# Side-chain substitutions in a minibinder against a HAD family phosphatase

The target was a HAD family phosphatase from Lentisphaerota, possibly a single domain of the protein: MPVAKNLKLLCFDLDGTVLAGGQPLSSANWQTLQALREAGVVLAAASGRNRQSLCKVLSPDTPLDYAIFSTGTGILRWEDKSIIRRQELSAAQVAAALQVLLERKIDVMVQDILPDNHIFHYRHFSQPENCSTDFFRRVEIYRDSCRQLPEPCVWQSPASQLLAVLPPDEQLFLDISALLQDFSVVRSTSPLDNTSIWMEIFAPGVNKSSGAAWLAEQLADSQGRTVDTYALGNDHNDLDLLHWAGQALVAARSPWELRRHFPALSSPPEQSLPEAAERWDLFA

The starting design was a helical minibinder of 91 residues: SKKVEREVENFHAAKRDPEFFSSLYKAIKTGDFESFKKKYKGYLTDKQLDYAKKFVDGQRKINERLGGKFSRKDLSMHYYNLFYKLSAANG

Computed backbone of the complex, before any changes:
């Protein structure tokens, strides 16, 4: 019996990695995805976007096998858009995380469970006129889908995540993260002001890398093949995925925290996939 | 600069060390962080070692809640998040 070739799994972030400024996939990236799928490369998007938002930027016929969405809280099989894996916070876990944040007077949002996890309840300690974060901009954007946490706060529901909105203070993020060791805590840069830190708090073990690892394990088991892994990213919430993958590349304009650890693409997001496929020899 | 390049290379050398996982696990199970620190001092910065200490202390509290049954699987759930945090810790 001839030895089967290793299977290749390519996991890639969307915004700032293969998508430019909220634009759909470029023709070049689309054609590369199509050719990679035809060559037997398994394709997984790995995004912080919720299911609703993900489907706004990817057409149903996108050449894709899986989408890791809400940073790994859920995984879609792209063919039929079914949720094949979900991992959410229990009510007790939400209450425990809220206790840490509220004691420290941190502005926080609690996101509903899948699939409507754009709906949230919030608590703030800052005032709009002196707030140094994008918190109130997000509340305004979602004003029809959010309400304040009750007083006193007795949270009794599960959640997809919490979102704490911090000023651009990396040490503050790290210090609070150290208090939430029971959770998966991920840093993002706010898309609203490009400066605020989003502290995203998920169920234990939820992140892009655990979603990708689960897919790699399913593929290895079902096909009896070793899986070579590849990752593309551009922001802090990609760091776990990039460290996990056998090979990683980052977008040309990634923060230096990424570029100092991983080789960078030279192409803009519209040409990122052709360059990555060449540099990794993915068609071989 | 050159100092930053060395720190990055040393960090990845620690990450590539097949004993990094087991050394961290041992520190969690036994409480002996000083052995871990001595082994990786040449690879991790002081800020990274400070965060690793906080991580180990947190996982030890989880181990106590589990009645001493914190497993390698429990560590693996947070392992790459650790590298994410360590990447951010060296200002």
């Amino acid at each position: 019996m001839p030895v089967a070739k290793n299977l290749k799994l390519l996991c890639f972030d969307l915004d700032g990695t293969v998508l430019a400024g909220g634009q759909p996939l470029s023709s070049a990236n689309w054609q590369t995805l199509q050719a990679l799928r035809e060559a037997g490369v398994v394709l997984a998007a790995a995004s912080g976007r919720n299911r609703q938002s993900l489907c706004k930027v990817l057409s149903p016929d996108t050449p894709l096998d899986y989408a890791i969405f809400s940073t790994g809280t859920g995984i879609l099989r792209w063919e039929d858009k079914s949720i094949i894996r979900r991992q959410e916070l229990s009510a007790a876990q939400v209450a425990a995380a809220l206790q840490v944040l509220l004691e420290r007077k941190i502005d926080v949002m609690v996101q509903d469970i899948l699939p409507d996890n754009h709906i949230f309840h919030y608590r703030h300690f800052s005032q709009p006129e002196n707030c140094s974060t994008d918190f109130f901009r997000r509340v305004e954007i979602y004003r029809d889908s959010c309400r304040q946490l009750p007083e006193p706060c007795v949270w009794q529901s599960p959640a997809s995540q919490l979102l704490a909105v911090l000023p651009p203070d990396e040490q503050l993020f790290l210090d609070i993260s150290a208090l939430l060791q029971d959770f998966s805590v991920v840093r993002s840069t706010s898309p609203l002001d490009n400066t605020s830190i989003w502290m995203e708090i998920f169920a234990p073990g939820v992140n892009k890398s655990s979603g990708a690892a689960w897919l790699a394990e399913q593929l290895a088991d079902s096909q009896g093949r070793t899986v070579d892994t590849y990752a593309l990213g551009n922001d802090h919430n990609d760091l776990d995925l990039l460290h996990w993958a056998g090979q990683a590349l980052v977008a040309a304009r990634s923060p230096w925290e990424l570029r100092r650890h991983f080789p960078a693409l030279s192409s803009p997001p519209e040409q990122s996939l052709p360059e990555a496929a060449e540099r990794w020899d993915l068609f071989a | 600069s050159k100092k930053v390049e060395r720190e990055v290379e040393n960090f990845h050398a620690a990450k590539r060390d097949p004993e990094f996982f087991s050394s961290l696990y041992k520190a969690i199970k036994t409480g002996d962080f000083e052995s871990f620190k001595k082994k990786y001092k040449g690879y991790l910065t002081d800020k990274q070692l400070d965060y690793a200490k906080k991580f180990v202390d947190g996982q030890r509290k989880i181990n106590e809640r589990l009645g001493g049954k914190f497993s390698r699987k429990d560590l693996s759930m947070h392992y790459y998040n650790l590298f994410y945090k360590l990447s951010a810790a060296n200002g």

The site on the target included a helix bearing Phe173, Leu174 and Asp175, a strand from Ser184 to Arg187, and neighbouring loops. It continued across a helical surface formed by His236, Leu239, Asp240, His243 and Trp244 to Arg260 and His261. All structures and changes in binding were computed, and none was confirmed by measurement.

## 1. Gly58 to Trp

The predicted effect of Gly58 to Trp on binding, judged against the starting design, was a reduction. Neither version could be placed reliably on the target, so no contact explained the cost of a bulky ring in binder helix 4. The start remained the parent sequence, which was replaced only when a variant improved on it.

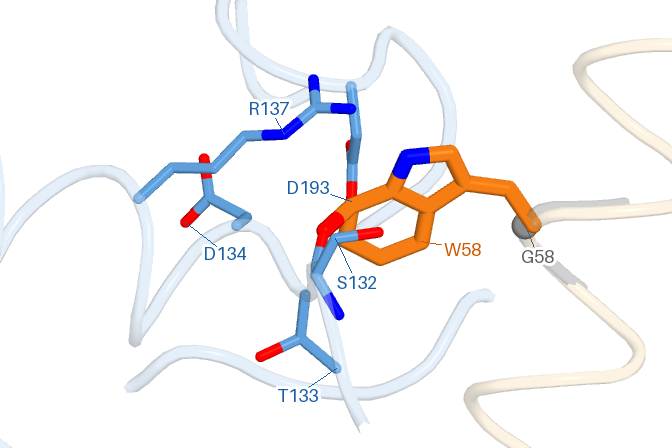
Gly58 to Trp, with the old binder laid onto the new pose, showing the old residue in gray, the new in orange and target Ser132, Thr133, Asp134, Arg137 and Asp193 in blue. Each close-up shows one of several predicted models, with close polar atoms joined by dashes; the discussion ignores those that don't recur across predictions.

## 2. Lys85 to Arg

Lys85 to Arg gave a binder predicted to be on par with the parent sequence. The substitution kept the positive charge in helix 5. The lysine version had no dependable pose, and the arginine found no consistent partner on the target, so lysine stayed.

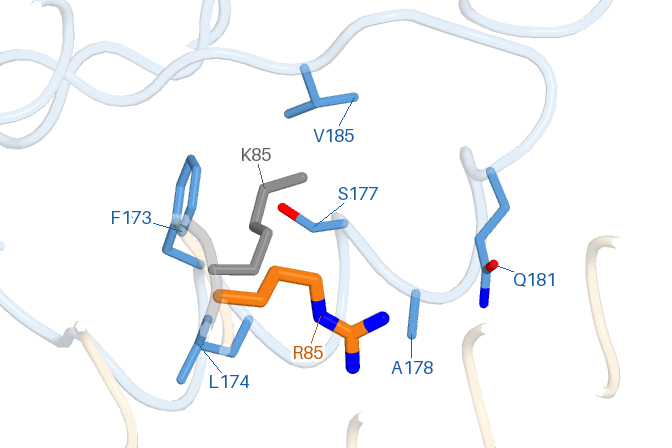
Lys85 to Arg, with target Phe173, Leu174, Ser177 and Val185.

## 3. Phe55 to Arg

By the model's reckoning, the Phe55 to Arg variant was a weaker binder than the parent sequence. Its placement was as uncertain as before. Exchanging an aromatic ring for a charge may have disturbed the packing of helix 4, but there were no reliable contacts to judge by.

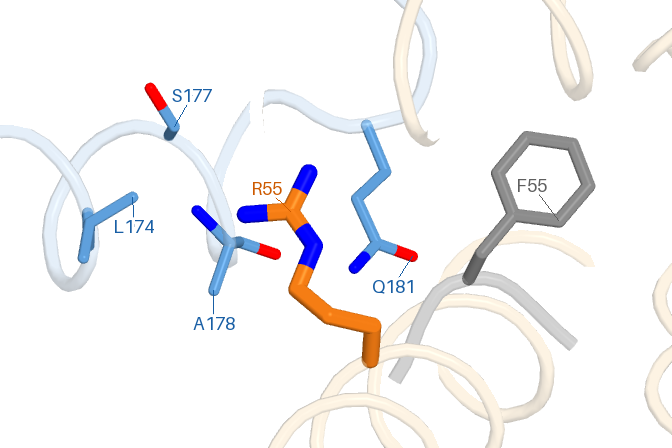
Phe55 to Arg, with target Leu174, Ser177, Ala178 and Gln181.

## 4. Arg65 to Ser

The computed effect of Arg65 to Ser was a reduction in binding. Helix 4 lost a long, positive side chain, but with neither version convincingly docked, the structural cause remained open in this round.

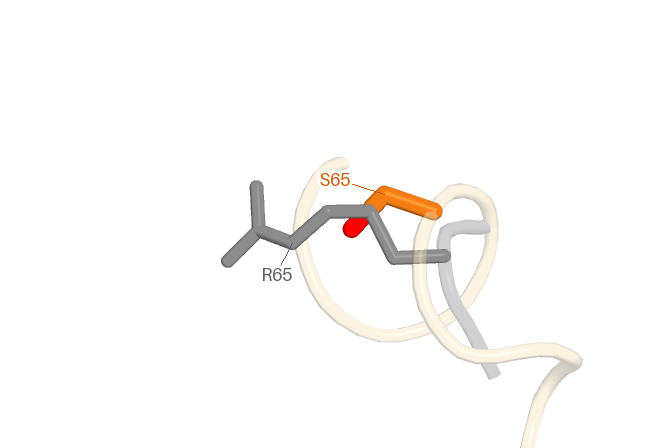
Arg65 to Ser, with the old binder laid onto the new pose and no target residue near enough to draw.

## 5. Ala88 to Leu

Ala88 to Leu gave a binder predicted to be far better than the parent sequence. Where the alanine version had no settled pose, the leucine in helix 5 rested against target Leu239 and Glu257. Its longer, branched side chain probably supplied a hydrophobic anchor that a methyl group could not. Leu88 was carried forward.

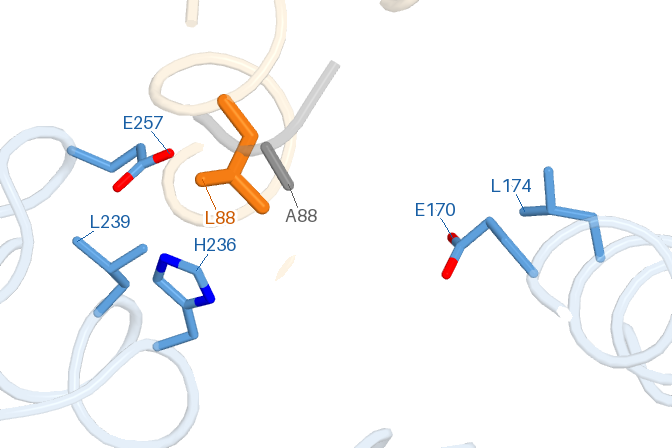
Ala88 to Leu, with target Leu174, His236, Leu239 and Glu257.

## 6. Phe83 to Leu

As modelled, the Phe83 to Leu variant bound about as well as the parent sequence. Both side chains reached from helix 5 to target His243, suggesting that nonpolar bulk sufficed here without an aromatic ring. Phe83 was retained.

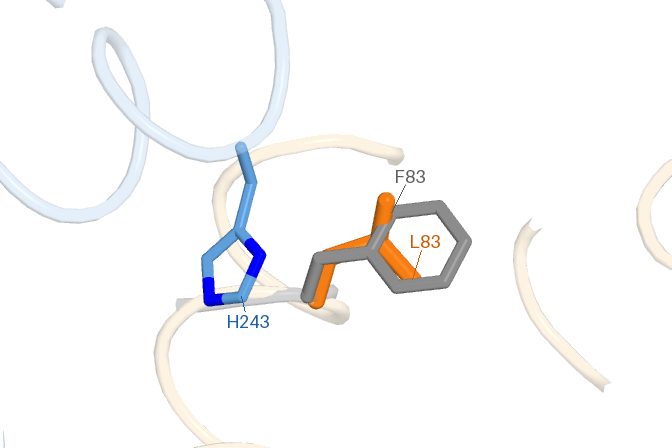
Phe83 to Leu, with target His243.

## 7. Asn90 to Val

The effect of Asn90 to Val on predicted binding was an improvement. In the binder's terminal loop, asparagine had only grazed target Arg260. Valine lay against Arg260 and His261 and hydrogen-bonded to Arg260 through its backbone, while binder Val4 also met that arginine. A nonpolar side chain may have helped the loop settle on this surface. Val90 joined the parent sequence.

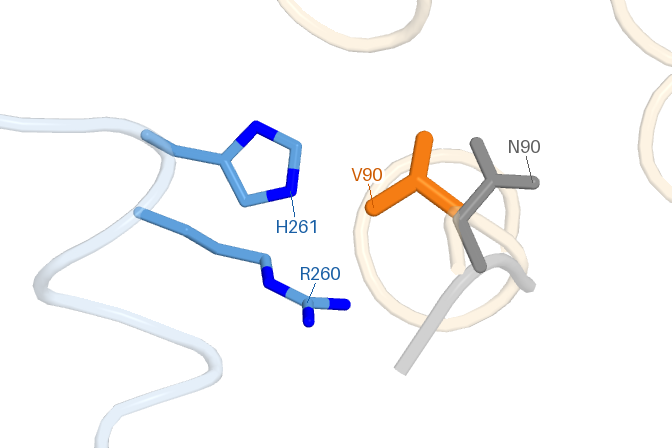
Asn90 to Val, with target Arg260 and His261.

## 8. Val8 to Phe

Val8 to Phe produced a binder expected to be far poorer than the parent sequence. Valine in helix 1 had fitted against target Arg260 and His261, whereas with phenylalanine the complex no longer had a well-defined arrangement. The ring was probably too large for the space.

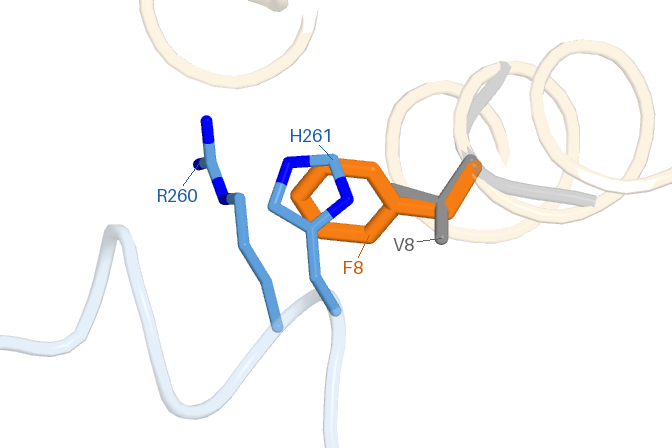
Val8 to Phe, with the variant laid onto the earlier pose beside target Arg260 and His261.

## 9. Phe11 to Met

The model made the Phe11 to Met variant a weaker binder than the parent sequence. From helix 1, phenylalanine had spanned target His243 and His261, but methionine reached only His261. Contacts also shifted elsewhere, with binder Ser87 trading target His243 for Leu239. A broad, rigid ring seemed to bridge the histidines better than a flexible chain.

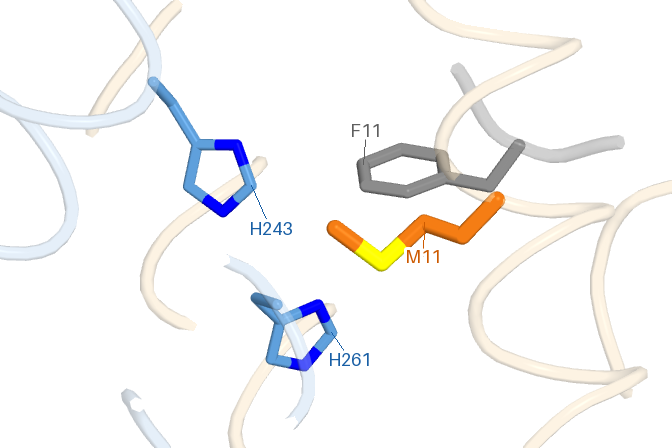
Phe11 to Met, with target His243 and His261.

## 10. Tyr80 to Asn

The predicted effect of Tyr80 to Asn was a large reduction in binding. Tyrosine in helix 5 had covered target Asp240, His243 and Trp244, and asparagine kept only Trp244. Binder Val4 and Lys15 also lost packing, and new hydrogen bonds from Tyr84 and Lys85 did not compensate. The short amide apparently could not replace the ring's broad surface.

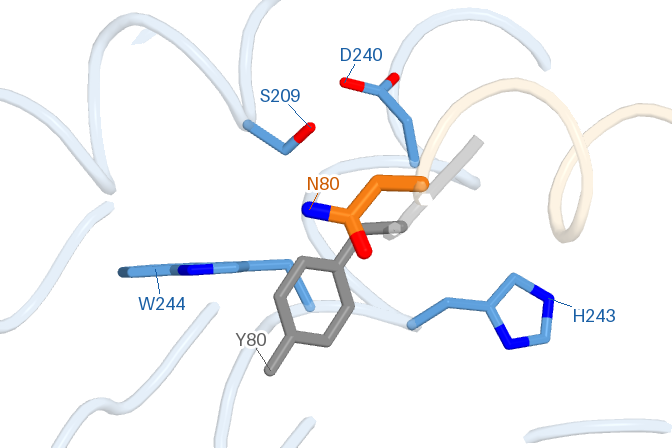
Tyr80 to Asn, with target Ser209, Asp240, His243 and Trp244.

## 11. Tyr84 to Ala

Tyr84 to Ala gave a binder computed to be far better than the parent sequence. Tyrosine in helix 5 had touched target His236, Leu239 and Asp240, and alanine still reached Leu239 and Asp240. Binder His12 now packed against target His261 and hydrogen-bonded to its backbone, and Tyr51 met target Leu174, although Ser87 and Leu88 gave up some packing.

The tyrosine may have propped the surfaces apart, so that a small, helix-favouring residue let the binder seat better. Ala84 was carried forward.

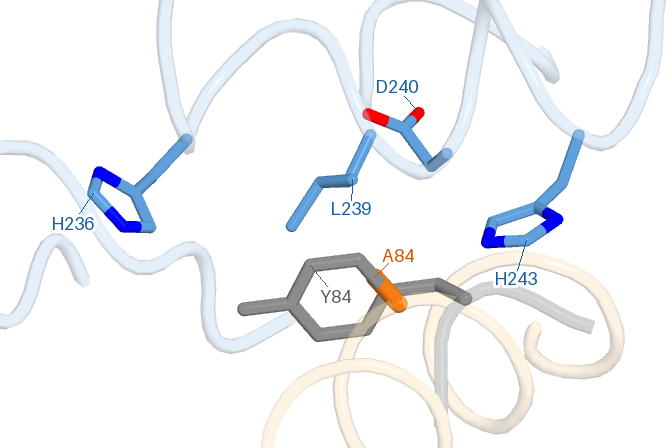
Tyr84 to Ala, with target His236, Leu239, Asp240 and His243.

## 12. Tyr51 to Val

By the model's reckoning, the Tyr51 to Val variant was about as good a binder as the parent sequence. Tyrosine in helix 4 had leaned on target Leu174 and Ala178, while valine made no lasting contact. Binder Ala84 and Lys85 lost interactions too, and Leu88 gained target His236. The contacts did not readily explain why these losses were tolerated. Tyr51 stayed.

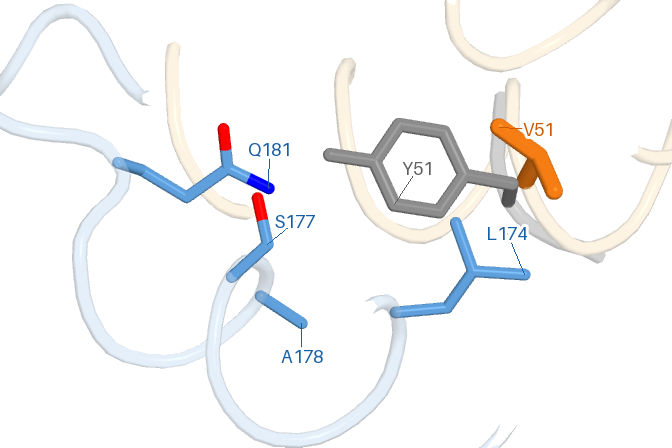
Tyr51 to Val, with target Leu174, Ser177, Ala178 and Gln181.

## 13. Ser87 to Gly

The modelled effect of Ser87 to Gly was a reduction in binding. The backbone hydrogen bond to target His261 survived, but the packing against it disappeared, as did the salt bridge from binder Lys54 to target Asp175. New contacts at binder His78 and Leu88 did not offset this. Glycine may also have loosened the end of helix 5.

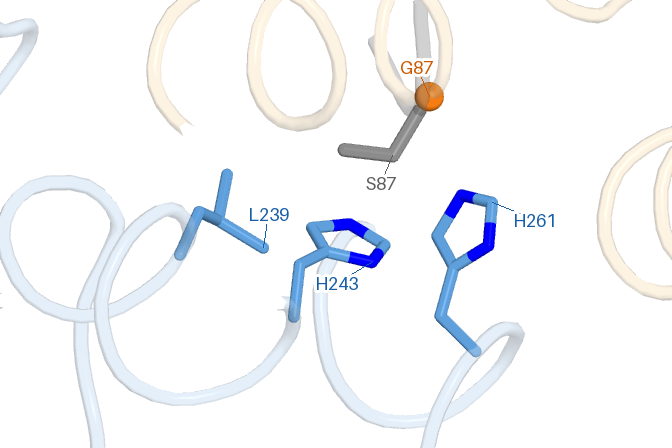
Ser87 to Gly, with target Leu239, His243 and His261.

## 14. Lys15 to His

Lys15 to His yielded a binder predicted to be poorer than the parent sequence. Lysine in helix 1 had hydrogen-bonded to both the backbone and side chain of target His243. Histidine still touched that residue but lost the bonds, probably for want of lysine's reach and flexibility. Binder His12, Asn81 and Lys85 also lost packing.

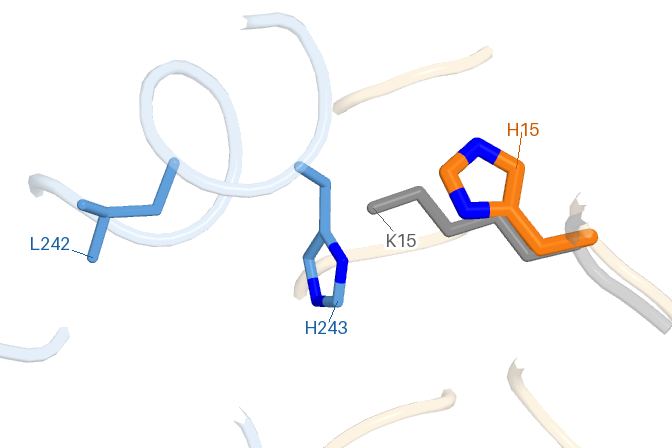
Lys15 to His, with target Leu242 and His243.

## 15. Val90 to Trp

As modelled, the Val90 to Trp variant bound about as well as the parent sequence. The loop exchanged its backbone hydrogen bond to target Arg260 for packing against His261. Binder Asn81 switched a hydrogen bond from target Ser184 to the Val185 backbone, and Ser87 lost its bond to His261 while meeting Leu239. Gains and losses seemed to cancel, and Val90 was kept.

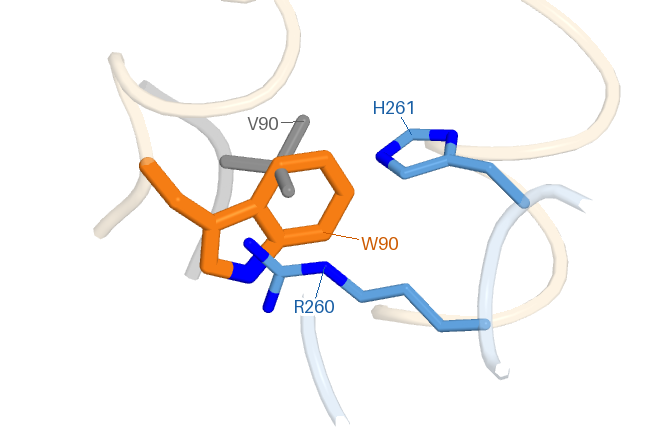
Val90 to Trp, with target Arg260 and His261.

## The best design and what the target wants

The best design combined Ala88 to Leu, Asn90 to Val and Tyr84 to Ala. It had a confidently modelled interface and was predicted to bind far better than the start.

Its sequence was: SKKVEREVENFHAAKRDPEFFSSLYKAIKTGDFESFKKKYKGYLTDKQLDYAKKFVDGQRKINERLGGKFSRKDLSMHYYNLFAKLSLAVG

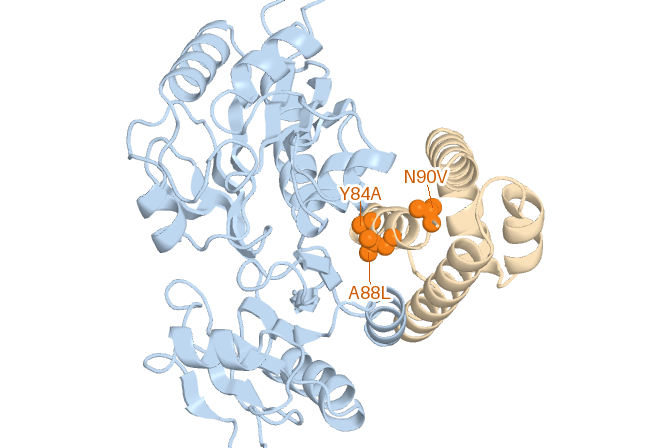
The whole final complex, with the target in pale blue, the binder in pale orange and the side chains of Ala84, Leu88 and Val90 as orange spheres.

Binder helix 5 carried much of the interface. The predictions favoured a broad ring at position 80 against target Asp240, His243 and Trp244, a small residue at 84, and a larger hydrophobic one at 88, where leucine finally lay against target Phe173, Arg187 and Leu239. Serine was preferred to glycine at 87. Position 83 accepted phenylalanine or leucine, and loop position 90 valine or tryptophan. Binder Asn81 and Lys85 hydrogen-bonded to the target's strand, though no substitution tested those bonds directly.

Helix 1 held the surface around target His243, Arg260 and His261. Here the predictions favoured a compact side chain at 8, an aromatic ring at 11 and a long hydrogen-bond donor at 15, with binder His12 bonding to His261. In helix 4, the Tyr51 ring appeared dispensable, while Lys54 and Arg65 formed salt bridges with target Asp175 and Asp182, respectively.

The predictions argued against bulky rings at binder positions 8 and 84, methionine at 11, histidine at 15, asparagine at 80 or 90, glycine at 87 and alanine at 88. Arginine at 55, tryptophan at 58 and serine at 65 were also disfavoured, though they were tried only before the binder had a reliable pose.